The target is 30S ribosomal protein S18 from Streptomyces.

Target sequence: MARRQTTKPLKPRPNPLDTARITYIDYKDTDLLRKFISDRGKIRSRRVTRVTARQQRQLAAAIKNAREMALLPHVGNR

Starting antibody Fv, numbered sequentially along each chain: VH: QVQLQQSGGGSVKPGGSLKLSCSASGFPVSEYLMSWVRQTPEKRLEWVASMDVKGGTYYPDTVKGRFTISRDTVKNIVYLQMSSLRSEDTAMYYCVRLSLNISYWGQGTTVTVSS VL: DVLLTQTPLSLPVSLGEQASISCRSSQSLVDSNGITYLEWYLQKPGQSPKLLIYKASNRASGVPDRFSGSGSGTDFTLKISRVEAEDLGIYYCFQWLGFIVTFGGGTKLEIK

Modelled complex:
């Protein structure tokens, strides 16, 4: 369902991964990964993060790997 | 703000035991890789224990079987139980929250093992 | 077990000179994704160690650009382009390929 766009151009918010020149999303960099995880432990939506769809998939994979390697806690267990 | 406050050091004879404590504030110890690192009188740094977020424990061969890392997630404290202590275990012991880009170190606790 | 060998053990310098410290690893520090987990720490007198360089060449936040790390595989170098008085202390290399970590023996940077 299409939504009407505003008549004013919106200044795009910077992509935080591109700004930091991060091309590889490292599962050991849990300080980075935690910036993309909500208080409830879910990956933040792309509306909030402003990352590309490819970067979002890379973040999800790195977060899953970090949890499997016991570097990040699993969802919902705080 | 992240802080690591250590206690429990002291002097002990060879063969003795000590338990070091590391009280964490600003974060839950169960959500981070927590480690113990010691600095010998010769200023060498030696890793001696880690605990991952699932409670898995890791030790170098030099202390394996003698040292045990544990935690109390209610009190938010990480421990290092040291047994069968030797003179070469004399060091300043640091509690560390290891991270790839940033690490937080406690203030250090001195352990002296001498007759 | 990964052994890190630092040279030299003591490095006297004059202020403003370049300093170069070597760290050699007994095994490759590159993981299956091609990432090198070699770090450099500085311990100033009376302080706990502080991170300078991670992943062999990335400066940690707040570290001046006169510090640079290089190398790959098993041979690594830390360079300080112009030594300042605040740079004095003991430098350690550190490997974090797995959960078993090791430090180099340390290099004391001191005034000639």

None of these binders was made or assayed; all structures and binding effects are predictions.

## Mutant 1

Heavy-chain V53P with light-chain L97N lowered computed binding, and both were dropped. V53 had lain against target A70, L71 and L72, hydrogen bonding backbone to backbone with A70, while L97's backbone bonded to target K28. The mutant had no reliable pose. Proline lacks a backbone NH and could have disrupted the A70 pairing, but the replacements were not separated.

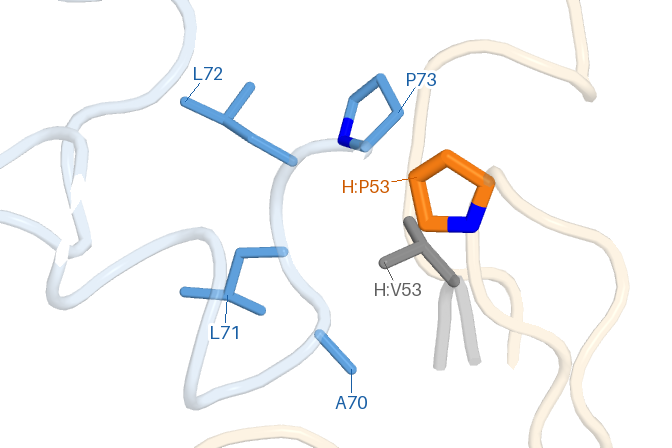
Heavy-chain V53P beside target A70, L71, L72 and P73, with the old side chain gray, the new one orange and the target blue. Only one of the repeated predictions is pictured each time, with dashes for its possible hydrogen bonds; the discussion ignores those that don't recur across predictions.

## Mutant 2

With heavy-chain K54H, computed binding went up, giving a new running best. Histidine kept lysine's contact with target A70 but lost those with H74 and the E68 backbone. The benefit may have been indirect: heavy-chain Y32 gained a hydrogen bond to target D31, heavy-chain L100 made a backbone bond with target K28, and light-chain W96 settled against K28.

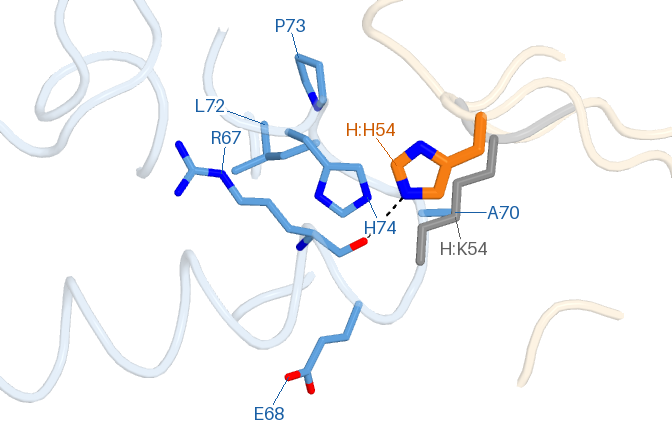
Heavy-chain K54H near target E68, A70 and H74.

## Mutant 3

Light-chain F99L sent computed binding sharply down and was discarded. The phenylalanine had rested on target L71, and with leucine the complex could not be placed confidently. That contact may have mattered in this background, or the branched side chain may have fitted the loop poorly.

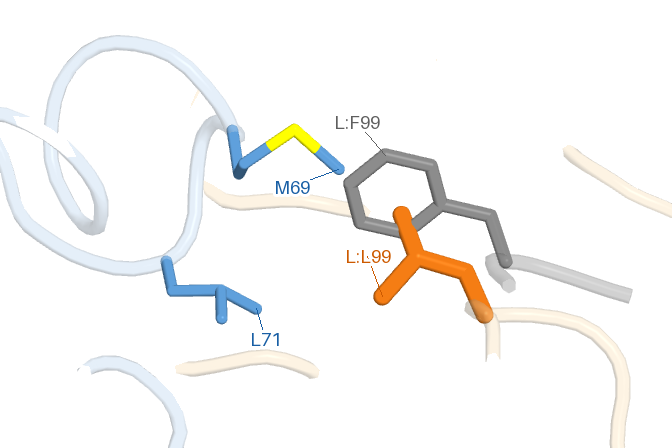
Light-chain F99L with target M69 and L71.

## Mutant 4

Light-chain L97N/V101L raised computed binding and became the running best. Position 97 lost its backbone bond to target K28, and neither new residue touched the target consistently.

Elsewhere, heavy-chain Y32 packed against target D31, heavy-chain H54 bonded to the target L72 backbone, and light-chain Y37 reached target Y27. Heavy-chain L33 and light-chain F99 lost contact with target L71. This rearrangement may explain the gain, though neither replacement can be credited alone.

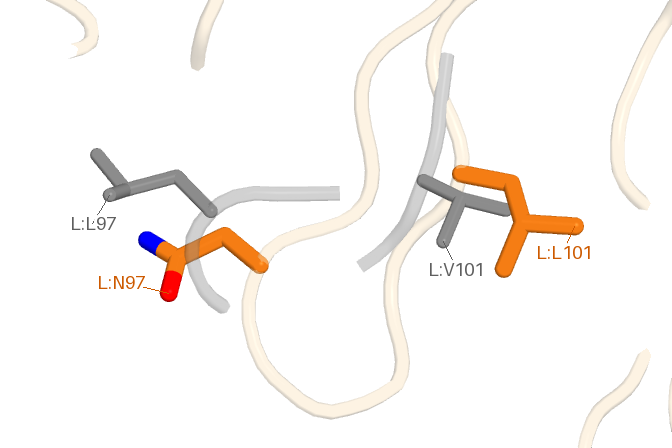
Light-chain L97N/V101L, with the old binder laid onto the new pose and no target residue close enough to draw.

## Mutant 5

Computed binding fell steeply with light-chain N33D, so asparagine stayed. It had only grazed target Y24 and N65, yet aspartate left no dependable pose. Such light contacts hardly explain the drop, though a negative charge near target D26 could be unfavorable.

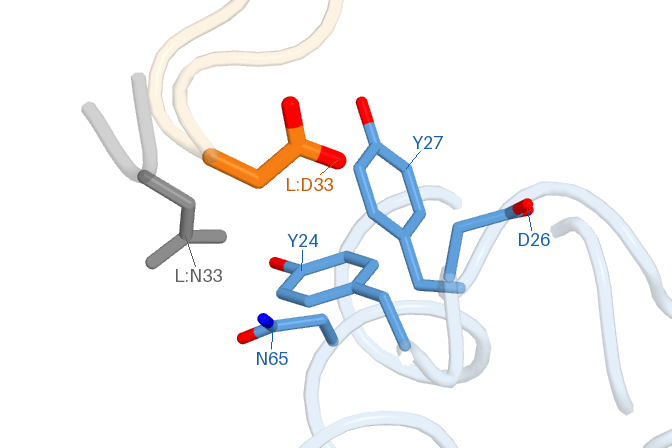
Light-chain N33D near target Y24, D26, Y27 and N65.

## Mutant 6

Heavy-chain Y58H increased computed binding and was carried forward. Neither side chain had lasting contact with the target. Light-chain W96 picked up target L71, while light-chain F99 let go of target M69 and A70, so any effect was probably indirect.

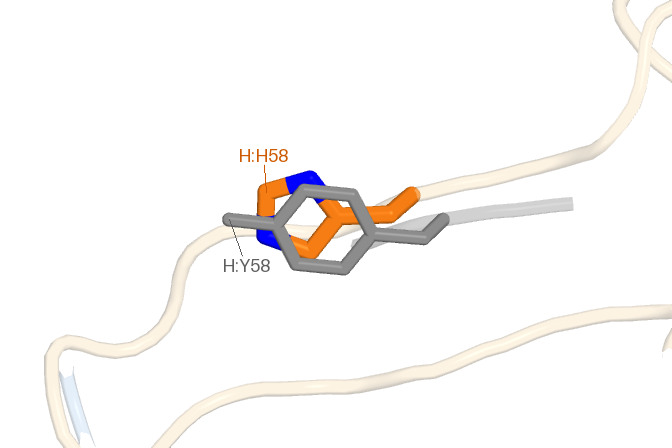
Heavy-chain Y58H, with no target residue close enough to draw.

## Mutant 7

Light-chain N33D, tried on the updated running best, again drove computed binding far down and was rejected. As before, faint contacts with target Y24 and N65 gave way to an uncertain pose. Since the two side chains are similar in shape, the repeat suggests a problem with charge or the loss of an amide donor.

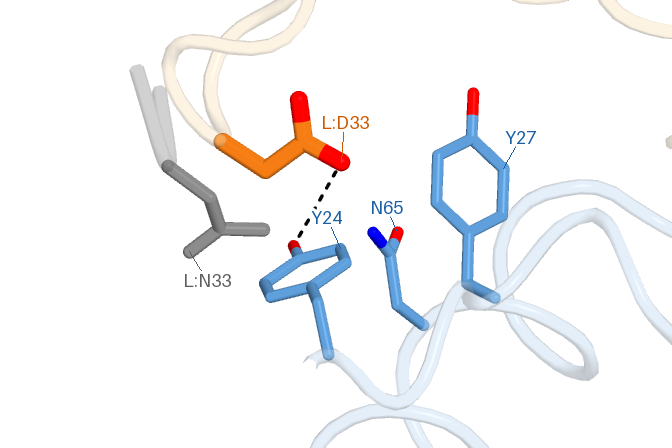
Light-chain N33D beside target Y24, Y27 and N65.

## Mutant 8

Computed binding rose with light-chain F99A, which became the running best. By now the phenylalanine had no persistent target contact, and alanine made none, so contacts do not explain the gain. Leucine had fared badly here while the ring still touched target L71; the different backgrounds prevent a simple rule about size.

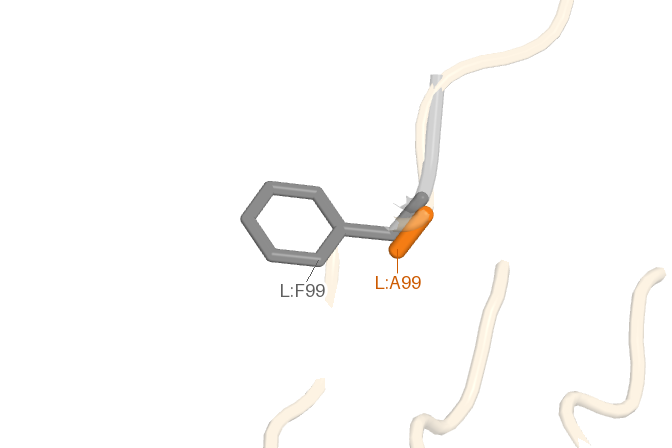
Light-chain F99A, with no target residue within drawing range.

## Mutant 9

Heavy-chain E31D left computed binding about level and was not kept. The backbone hydrogen bond to target R34 survived, but the shorter acid lost the salt bridge to that arginine. The bridge therefore seemed to contribute little.

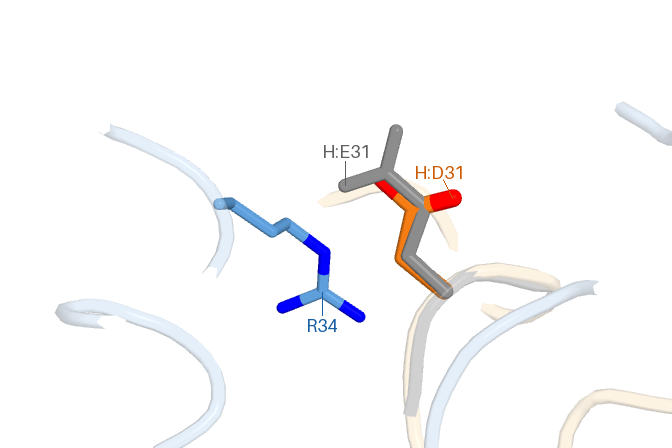
Heavy-chain E31D with target R34.

## Mutant 10

Combining heavy-chain H54E with light-chain W96F reduced computed binding, and the running best stood. Glutamate hydrogen bonded to target H74 but gave up histidine's packing on A70 and H74 and its bond to the L72 backbone. The smaller ring at 96 kept its hold on target K28 but lost L71.

New contacts, from heavy-chain E31 to target R34 and heavy-chain S99 to target T30, evidently did not compensate. Either replacement could have been responsible.

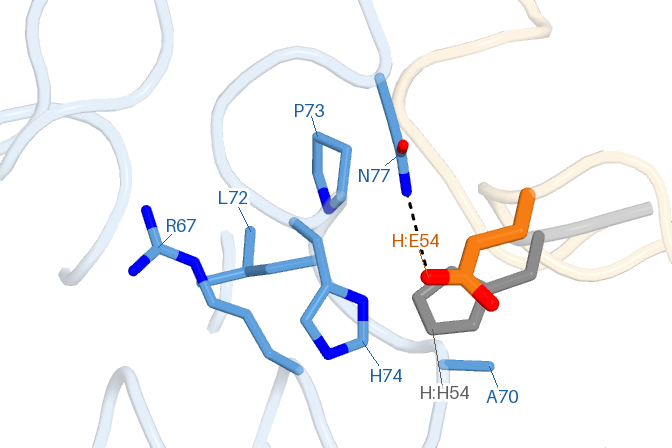
Heavy-chain H54E near target A70, L72, P73 and H74.

## Mutant 11

Light-chain Y37F brought a large fall in computed binding and was set aside. Phenylalanine still lay against target Y27 and K28 but lost both the hydrogen bond and the packing with D26. Only a hydroxyl was removed, which strongly suggests that its bond to the aspartate anchored this region.

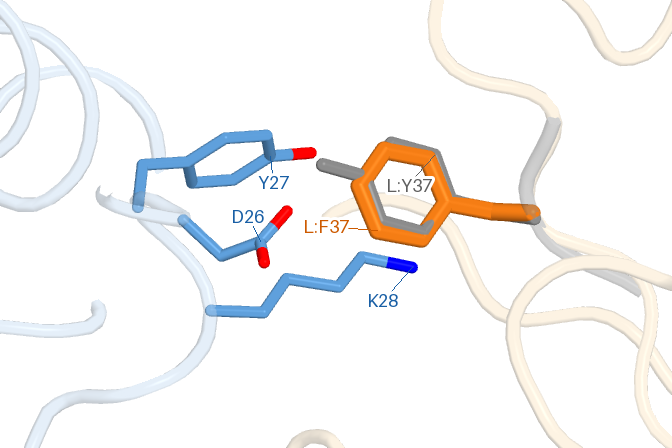
Light-chain Y37F against target D26, Y27 and K28.

## Mutant 12

With heavy-chain Y32N and light-chain Y37V, computed binding dropped heavily, and neither was retained. Y32 had packed against and hydrogen bonded to target D31 and R34, while Y37 had covered target D26, Y27 and K28. No trustworthy pose remained. Valine cannot supply the hydroxyl bond to D26, which might alone account for the loss, so the cost of Y32N was unclear.

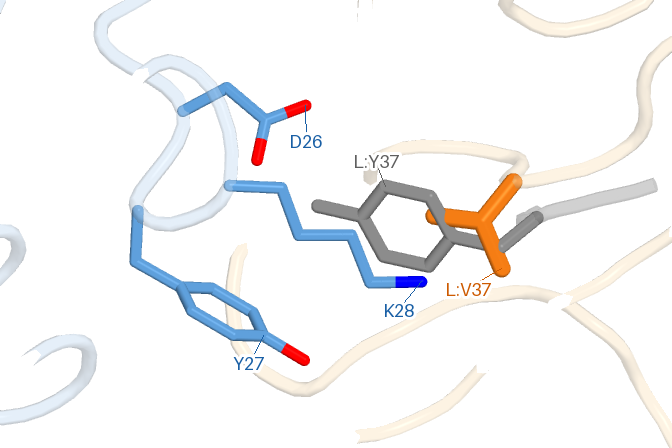
Light-chain Y37V with target D26, Y27 and K28.

## Mutant 13

Computed binding hardly moved with light-chain N97I, and asparagine remained. It had brushed target Y27 and M69, while isoleucine brushed K28 and M69. Polar and hydrophobic side chains were probably interchangeable because neither engaged the target closely.

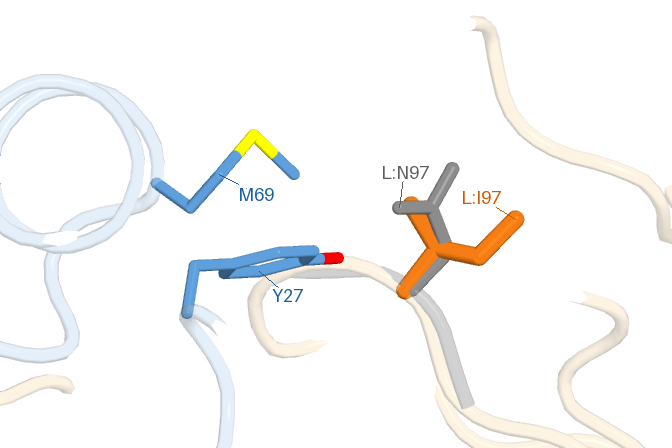
Light-chain N97I near target Y27 and M69.

## Mutant 14

Light-chain K55R made essentially no difference to computed binding and was not adopted. Both residues formed a salt bridge with target D26, suggesting that either positive side chain suited that aspartate.

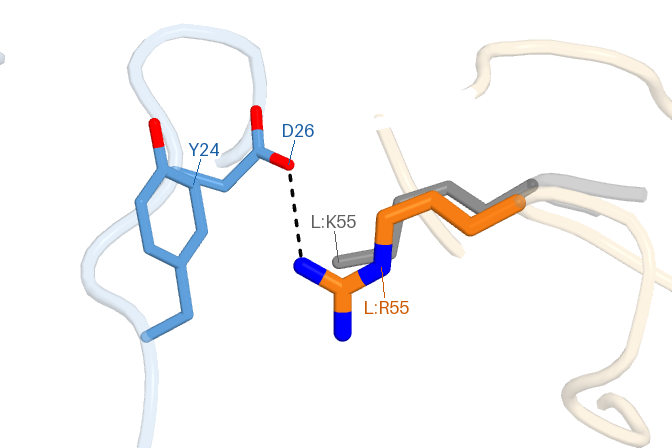
Light-chain K55R with target Y24 and D26.

## Mutant 15

Light-chain Y37N cut computed binding severely, so tyrosine stayed. Asparagine only skimmed target K28, losing the D26 hydrogen bond and the packing on D26 and Y27. Although it can donate hydrogen bonds, it was presumably too short. Like phenylalanine and valine, it could not put a donor where tyrosine did.

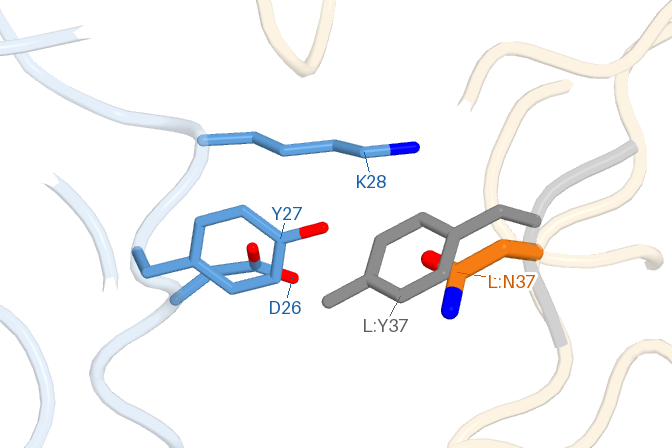
Light-chain Y37N beside target D26, Y27 and K28.

## Mutant 16

Computed binding went far down with heavy-chain L33D, which was discarded. In the running best, the leucine was again in contact with target L71; with aspartate, no pose was convincing. Burying a charge against that hydrophobic side chain was probably costly.

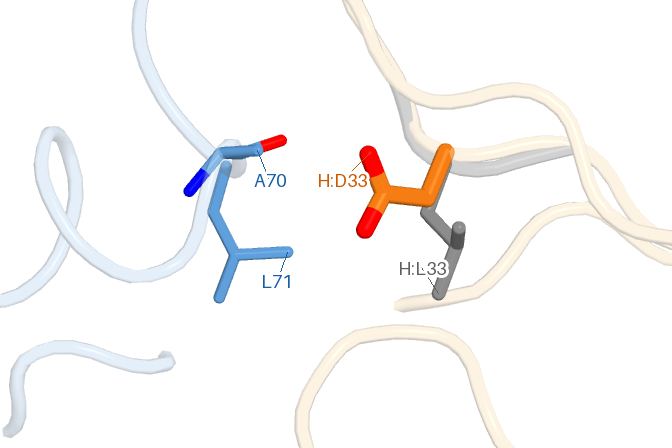
Heavy-chain L33D laid onto the earlier design's pose, with target A70 and L71.

## Mutant 17

Heavy-chain Y32E/L33I lowered computed binding greatly, leaving the running best unchanged. Glutamate formed a salt bridge with target R34, but it replaced tyrosine's packing and hydrogen bonds with a negative charge close to target D31. Isoleucine still met target L71, while heavy-chain L100 lost target D26. The lost ring and charge repulsion are the likelier causes, although Y32E was not tested alone.

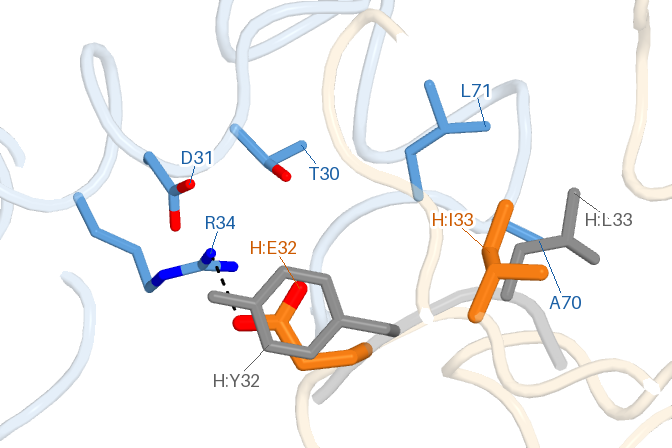
Heavy-chain Y32E/L33I with target D31, R34 and L71.

## What the predictions favor against this target

The best design overall was mutant 8, carrying heavy-chain K54H/Y58H and light-chain L97N/F99A/V101L. Its computed binding was far above that of the starting antibody, and its modelled interface was confident.

Final sequence: VH: QVQLQQSGGGSVKPGGSLKLSCSASGFPVSEYLMSWVRQTPEKRLEWVASMDVHGGTHYPDTVKGRFTISRDTVKNIVYLQMSSLRSEDTAMYYCVRLSLNISYWGQGTTVTVSS VL: DVLLTQTPLSLPVSLGEQASISCRSSQSLVDSNGITYLEWYLQKPGQSPKLLIYKASNRASGVPDRFSGSGSGTDFTLKISRVEAEDLGIYYCFQWNGAILTFGGGTKLEIK

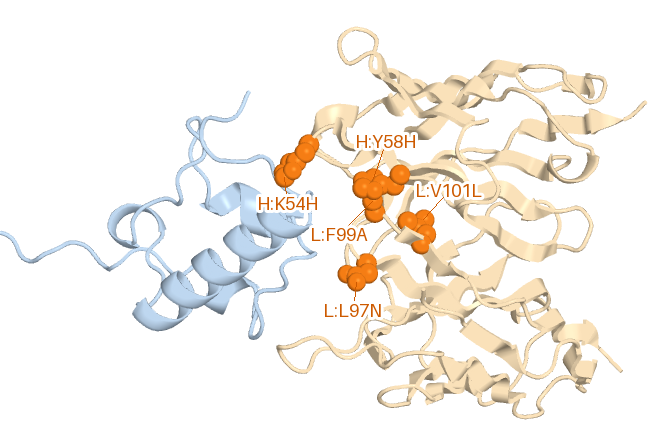
The whole final complex, with the target pale blue, the binder pale orange and side chains that differ from the start as orange spheres.

Around the target's Y24 to D29 loop, the predictions most clearly favor tyrosine at light-chain 37, with both the reach and the hydroxyl to bond to D26. Lysine or arginine at light-chain 55 paired with the same aspartate. Light-chain N33 and I35 met target Y24, while heavy-chain L100 and light-chain W96 packed against target K28.

At target D31 and R34, they favor heavy-chain Y32, which engaged both opposite charges, with heavy-chain R97 adding a salt bridge to D31. Either acid served at heavy-chain 31.

Along target A70 to H74, they favor hydrophobic contact with L71, supplied by heavy-chain L33 and V53 and light-chain W96, together with V53's backbone bond to A70. Histidine was preferred to lysine at heavy-chain 54.

The predictions argue against removing the light-chain Y37 hydroxyl and against aspartate at position 33 of either chain. Less certainly, because they came in pairs with other replacements, they disfavor heavy-chain V53P, Y32E and H54E and light-chain W96F. Several gains came at positions without steady target contact, so residues beside the interface are worth exploring while these anchors are preserved.